The nanobody covers a loop-rich face of a DUF3297 family protein from an unclassified Aquabacterium, where hydrophobic side chains lie among acidic residues and a lysine-bearing loop. All structures and outcomes here are computational predictions of the interface, not measurements.

Target sequence: MSEAHQTPALPDRLSIDPNSTHYNAAVFEHDIGIRFNEKERFDVEEYCVSEGWVKVPAGKKVDRKGKPLLLTLKGKVEAFYK

Starting nanobody: QVQLVESGGGLVQPGGSLRLSCVASGFTVSSYIINWFRQAPGKEREFVAGVASGDGITYYADSVKGRFTVSRDDAKNTVYLQMNSLKPEDTGVYYCKRIRISSEETLWGQGTQVTVSS

Structure prediction before any mutation:
Amino acid sequence: MSEAHQTPALPDRLSIDPNSTHYNAAVFEHDIGIRFNEKERFDVEEYCVSEGWVKVPAGKKVDRKGKPLLLTLKGKVEAFYK
Amino acid sequence: QVQLVESGGGLVQPGGSLRLSCVASGFTVSSYIINWFRQAPGKEREFVAGVASGDGITYYADSVKGRFTVSRDDAKNTVYLQMNSLKPEDTGVYYCKRIRISSEETLWGQGTQVTVSS
């Protein structure tokens, strides 16, 4: 309804990984919150609202390229600008 | 305790160079994606360049490719932005930010002013 002038609408799926097709640098010019199962989480590295999941670090574990190993948690996802 | 501090800005003529520093404290810089943004007066912040967690792959906005280089010194917990061939259009306050989709806090640095003018 209301058009956003300079702030893009939050995408259905978003990743912090700059090599992901779901990365969007313009979104990260702003601060973002995620609620997972109605509780705010601060460790989300990728989400998808329509499919209902978030990806979070598996502790401090990394793959052979130094990227964090991620767990996928299934549940209700809400993304919002702070 | 968690903090990012930018430095290295200044006044420079077109074609000149500057190196900005982003010093992190309270966290390990190589564990996060760190981006540089810039903001001219009256304009929205725009992405400039960044460095990925872990292996440190770098990436750049089209407007700065070939002129700017990001690097990371893990021993000093610092990210650098080397800016060469500066243009008046590069003028603005430069910020570094730890990138997270969700954060308890906004973690922007305080910014450092870069002015490119004749």
């Amino acid at each position: 309804m209301s058009e956003a002038h300079q702030t893009p609408a939050l995408p259905d799926r978003l990743s912090i990984d700059p090599n992901s097709t779901h990365y969007n640098a313009a979104v990260f010019e702003h601060d973002i919150g995620i609620r997972f199962n109605e509780k705010e989480r601060f460790d989300v590295e990728e989400y998808c609202v329509s499919e209902g999941w978030v990806k979070v670090p598996a502790g401090k574990k990394v793959d052979r390229k130094g990227k964090p190993l991620l767990l996928t948690l299934k549940g209700k996802v809400e993304a919002f600008y702070k | 305790q968690v903090q990012l501090v930018e430095s290295g800005g200044g006044l420079v003529q077109p074609g000149g160079s500057l190196r900005l520093s982003c010093v992190a404290s309270g966290f390990t810089v190589s564990s996060y994606i760190i981006n540089w943004f810039r903001q001219a007066p009256g304009k929205e912040r725009e992405f400039v360049a960044g460095v990925a967690s872990g292996d440190g792959i770098t990436y750049y906005a089209d407007s700065v490719k070939g002129r700017f280089t990001v690097s990371r010194d893990d021993a000093k917990n610092t990210v650098y932005l080397q800016m060469n061939s500066l243009k008046p259009e590069d003028t603005g306050v430069y910020y570094c930010k730890r990138i997270r989709i969700s954060s308890e806090e906004t973690l922007w640095g305080q910014g450092t002013q870069v002015t490119v003018s004749s």

Numbering runs sequentially along each chain, not by an antibody scheme. Substitutions are always in the binder, and the incumbent is the best design so far.

## Candidate 1

S103A, E104R and T106S alter CDR3, where S103 hydrogen-bonds through its backbone to target K82, E104 rests on target F42, and T106 bonds to target D31. The predicted verdict is neutral, so the starting design stays. All three interactions survive, suggesting that none requires the original side chain.

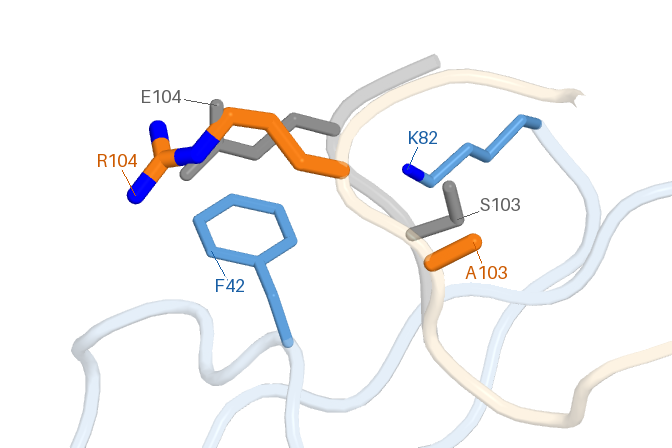
S103A and E104R near target F42 and K82, with old side chains gray, new ones orange and target residues blue. Here and below, any dashes link polar atoms that lie close in one sampled model; only those that persist from model to model count as bonds in the text.

## Candidate 2

Here I33N and E104R are examined. In CDR1, I33 lies against target I16 and P18, while E104 meets target F42. Predicted binding is enhanced, and both carry forward. N33 hydrogen-bonds to the target's I16 backbone, and R104 keeps the F42 contact. An amide plausibly suits that exposed backbone, though neither substitution is tested alone.

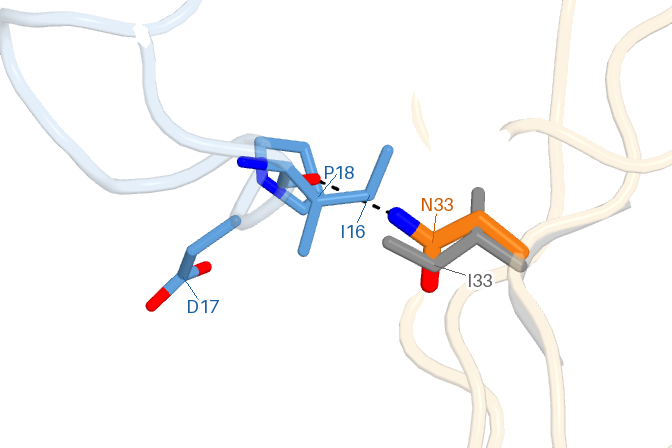
I33N beside target I16, D17 and P18.

## Candidate 3

G54Q replaces a CDR2 glycine that grazes target K65 and G66; I99E replaces a CDR3 contact with target I16 and F28. Calculations indicate that the pair disfavors complex formation. Q54 meets target G66, and E99 bonds to target Y23 but leaves I16. Placing a charge against target F28 may cost more than the new bond returns.

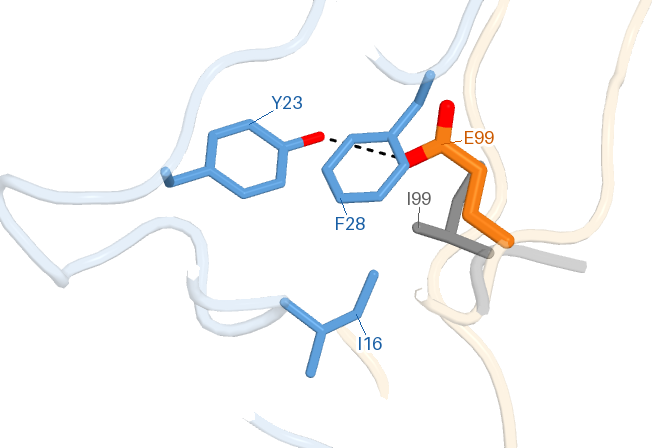
I99E with target I16, Y23 and F28.

## Candidate 4

G54F, I57Y and S103P come together. G54 and I57 only skim the target's lysine loop and N19, respectively; S103 bonds to target K82. This binder is predicted to outbind the incumbent and replaces it. F54 covers target K67 and P68, while Y57 covers target P18 and N19 and hydrogen-bonds to the latter. P103 keeps the backbone bond, and binder R100 gains a salt bridge to target E45. The rings may help by filling underused space, but individual contributions are unresolved.

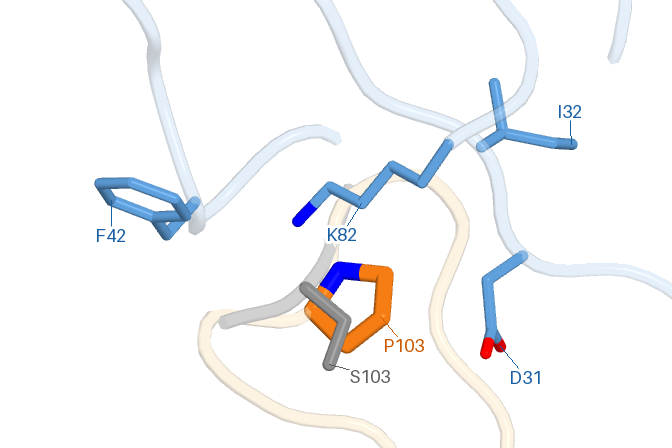
S103P with target D31, I32, F42 and K82.

## Candidate 5

I101L changes the CDR3 residue nestled among target L14, S15, I16, F28, I34, V44, E45 and Y47. Predicted binding persists unchanged, and I101 stays. Leucine reaches the same neighbors, so this largely hydrophobic pocket apparently accepts either shape.

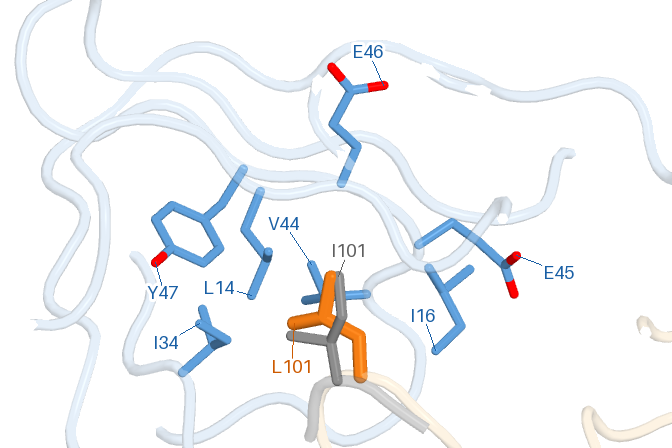
I101L among target L14, I16, I34, V44, E45, E46 and Y47.

## Candidate 6

Y57H alters the ring on target P18 and N19, and T106R removes a hydroxyl bonded to target D31. Together they sharply lower predicted binding. H57 hardly reaches N19, R106 sits near the positive target K82, and binder R100 loses its salt bridge. Lost packing and charge repulsion could both contribute.

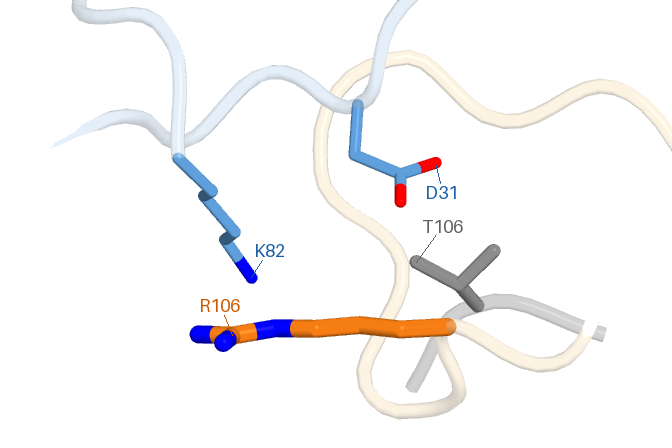
T106R with target D31 and K82.

## Candidate 7

N35F, Y57M and R100N replace a slight CDR1 contact with target Y23, the ring on target P18 and N19, and the salt bridge to target E45. The computed verdict is a heavy loss. No reliable bound arrangement emerges, so contacts cannot explain it, although methionine and asparagine cannot supply the former ring and charge.

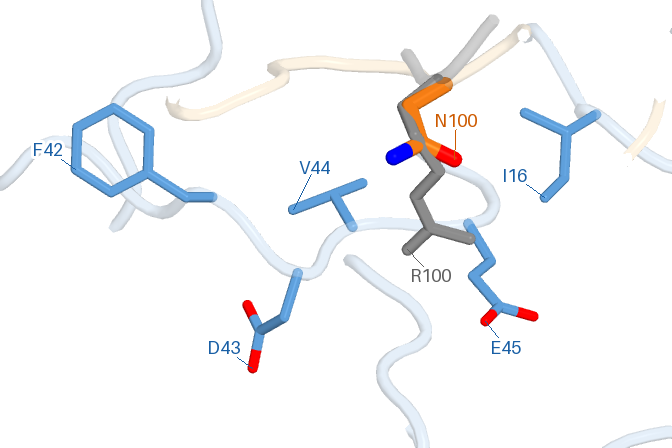
R100N near target I16, F42, D43, V44 and E45.

## Candidate 8

Next are Y57H, I99Y and S102P. Y57 covers target P18 and N19, I99 touches target F28, and S102 lies along target G33 and I34, bonding to the R41 backbone. Predicted binding is greatly diminished, and the model cannot place the binder with confidence. Tyrosine might crowd the interface, and proline lacks serine's hydrogen-bond donors.

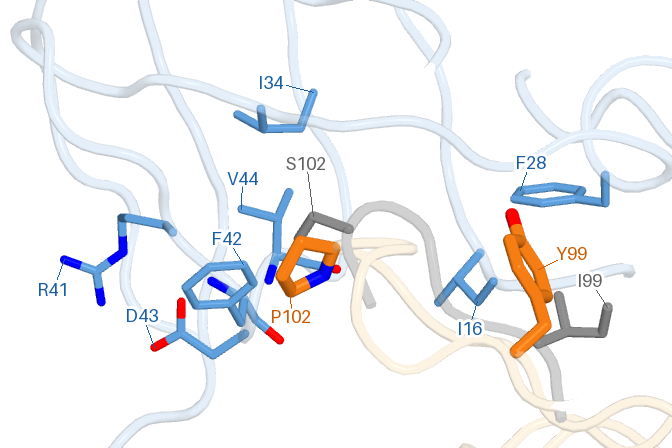
S102P and I99Y, overlaid on the incumbent's pose, near target I16, F28, I34 and R41 to V44.

## Candidate 9

F54L, K97Q and I99V alter the contact with target K67 and P68, a CDR3 salt bridge to target D31, and the contact with target F28. Calculations indicate that they strongly disfavor the complex, leaving its geometry uncertain. Losing a charge pair while shrinking two hydrophobic residues may remove too much support.

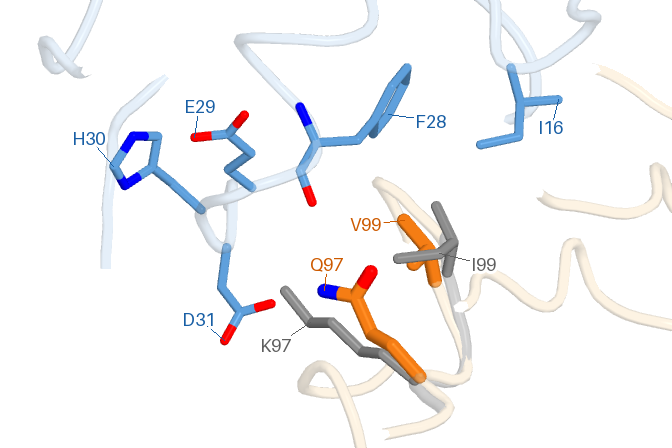
K97Q and I99V, overlaid on the incumbent's pose, near target I16 and F28 to D31.

## Candidate 10

F54E, S102N and R104G replace residues touching target K67 and P68, target G33, I34 and R41, and target F42, respectively. This binder is predicted to underperform the incumbent badly. N102 adds hydrogen bonds to target E40 and K82, but E54 rests only on target G66, G104 scarcely meets F42, and binder R100's salt bridge disappears. The extra bonds apparently cannot offset these losses.

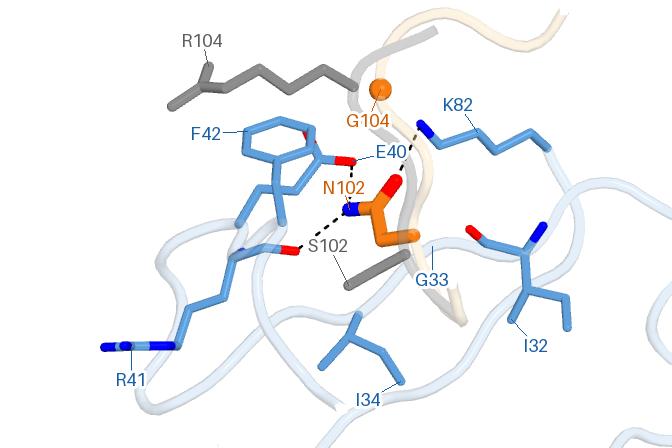
S102N and R104G near target I32 to I34, E40 to F42, and K82.

## Candidate 11

T106S alone removes a methyl group from a residue that touches and hydrogen-bonds to target D31. Predicted binding improves, making this the incumbent. Serine keeps the bond, and binder S102 gains one to the target's V44 backbone. The loop may settle more easily, though the contacts explain little and candidate 1, which includes this substitution, is neutral.

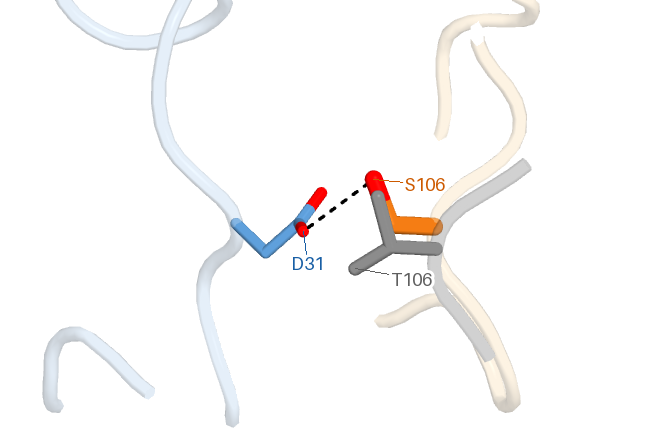
T106S beside target D31.

## Candidate 12

N33D and R100D put acids in place of the residues bonded to the target's I16 backbone and E45. They lower predicted binding steeply. Both aspartates make only glancing contact. A likely reason is that D33 lacks asparagine's side-chain donor, while D100 brings negative charge toward an acidic strand.

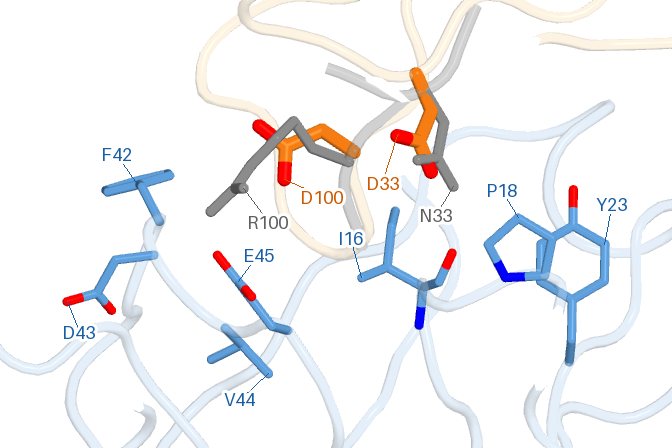
R100D and N33D near target I16, P18, Y23 and F42 to E45.

## Candidate 13

N35R, Y59E and S102K introduce charges. N35 bonds to target Y23, CDR2's Y59 rests on target P18, and S102 bonds to the target's R41 and V44 backbone. The predicted verdict is a large loss, with no dependable binding geometry. These sites may accommodate charge poorly, but the cause is unresolved.

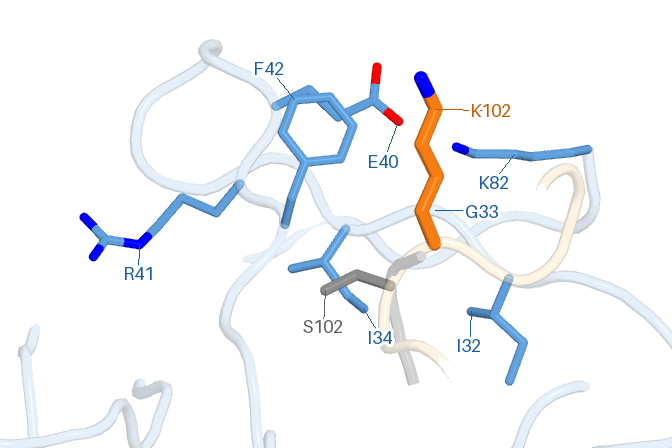
S102K, overlaid on the incumbent's pose, near target I32 to I34, E40 to F42, and K82.

## Candidate 14

Here N33D, F54G and P103G are examined. N33 bonds to target I16, F54 covers target G66 to P68, and P103 contacts target D31 and K82. Predicted binding is much diminished. D33 and G54 hardly engage the target, G103 keeps only the K82 backbone bond, and binder R100's salt bridge breaks. Besides shedding contacts, the glycines may loosen both loops.

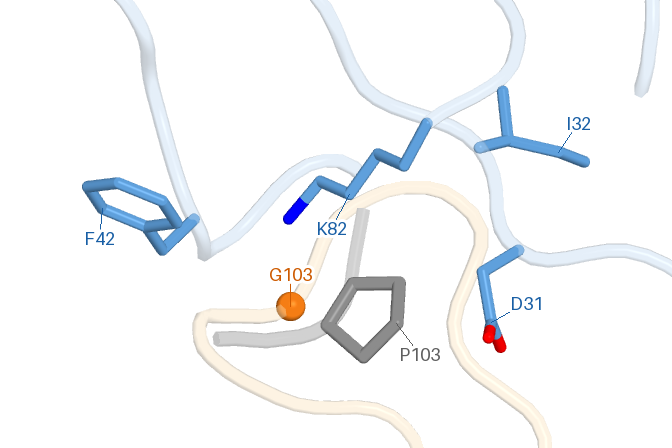
P103G with target D31, I32, F42 and K82.

## Candidate 15

N33M and R104F make hydrophobic replacements for the residues bonded to target I16 and resting on target F42. Calculations indicate that they strongly disfavor complex formation. M33 touches target I16, P18 and Y23 without the hydrogen bond, and F104 still meets F42. Packing may be a poor trade for that bond, or arginine's charge may matter on this acidic target.

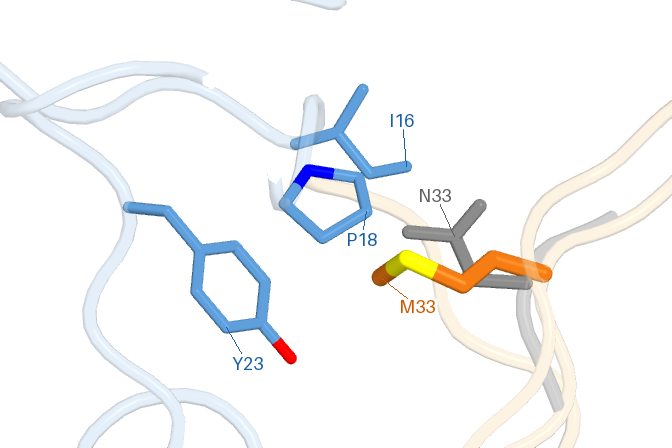
N33M with target I16, P18 and Y23.

## Candidate 16

S30Y, Y59H and I101L span all three CDRs. S30 has no consistent target contact, Y59 rests on target P18, and I101 fills the hydrophobic pocket. This binder is predicted to outbind the incumbent and succeeds it. Y30 hydrogen-bonds to the target's K65 backbone, and H59 bonds to target Y23 while keeping P18. L101 shifts toward target I32, which forms a backbone bond with binder S102 as that serine releases target R41 and V44. Since I101L alone is neutral in candidate 5, the new bonds are plausible contributors.

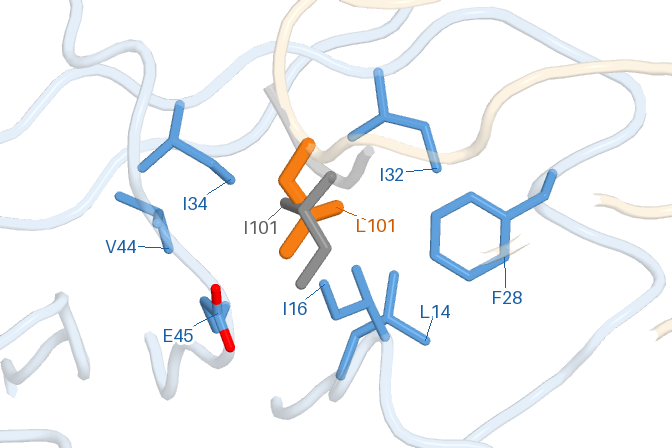
I101L among target L14, I16, F28, I32, I34, V44 and E45.

## What the target wants

Candidate 16 is the overall best, with a confidently modelled interface and far better predicted binding than the start. It carries S30Y, I33N, G54F, I57Y, Y59H, I101L, S103P, E104R and T106S.

Final sequence: QVQLVESGGGLVQPGGSLRLSCVASGFTVYSYNINWFRQAPGKEREFVAGVASFDGYTHYADSVKGRFTVSRDDAKNTVYLQMNSLKPEDTGVYYCKRIRLSPRESLWGQGTQVTVSS

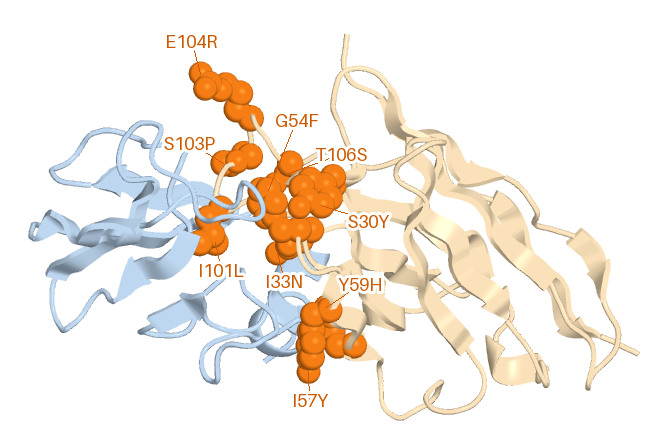
The final complex, with the target pale blue, the binder pale orange and substituted side chains as orange spheres.

The predictions favor an aliphatic core, with binder I99 on target F28 and isoleucine or leucine at 101 among target I16, F28 and V44. Binder K97 and R100 flank it, pairing with target D31 and E45, while framework F37, F47 and W108 cover the target helix around A25, F28 and E29.

Around this core, they favor aromatic binder residues at 54 and 57 over the target's proline-containing loops, and hydrogen-bonding side chains at 30, 33, 35 and 59 facing target K65, I16 and Y23. Small serines suit binder positions 102 and 106, with P103 and R104 lying against target K82 and F42.

Designs fare worse with acids at binder 33, 99 or 100, arginine at 106, a return to glycine at 54, or the loss of Y57 or either salt bridge. These warnings all come from combined substitutions, so each is provisional.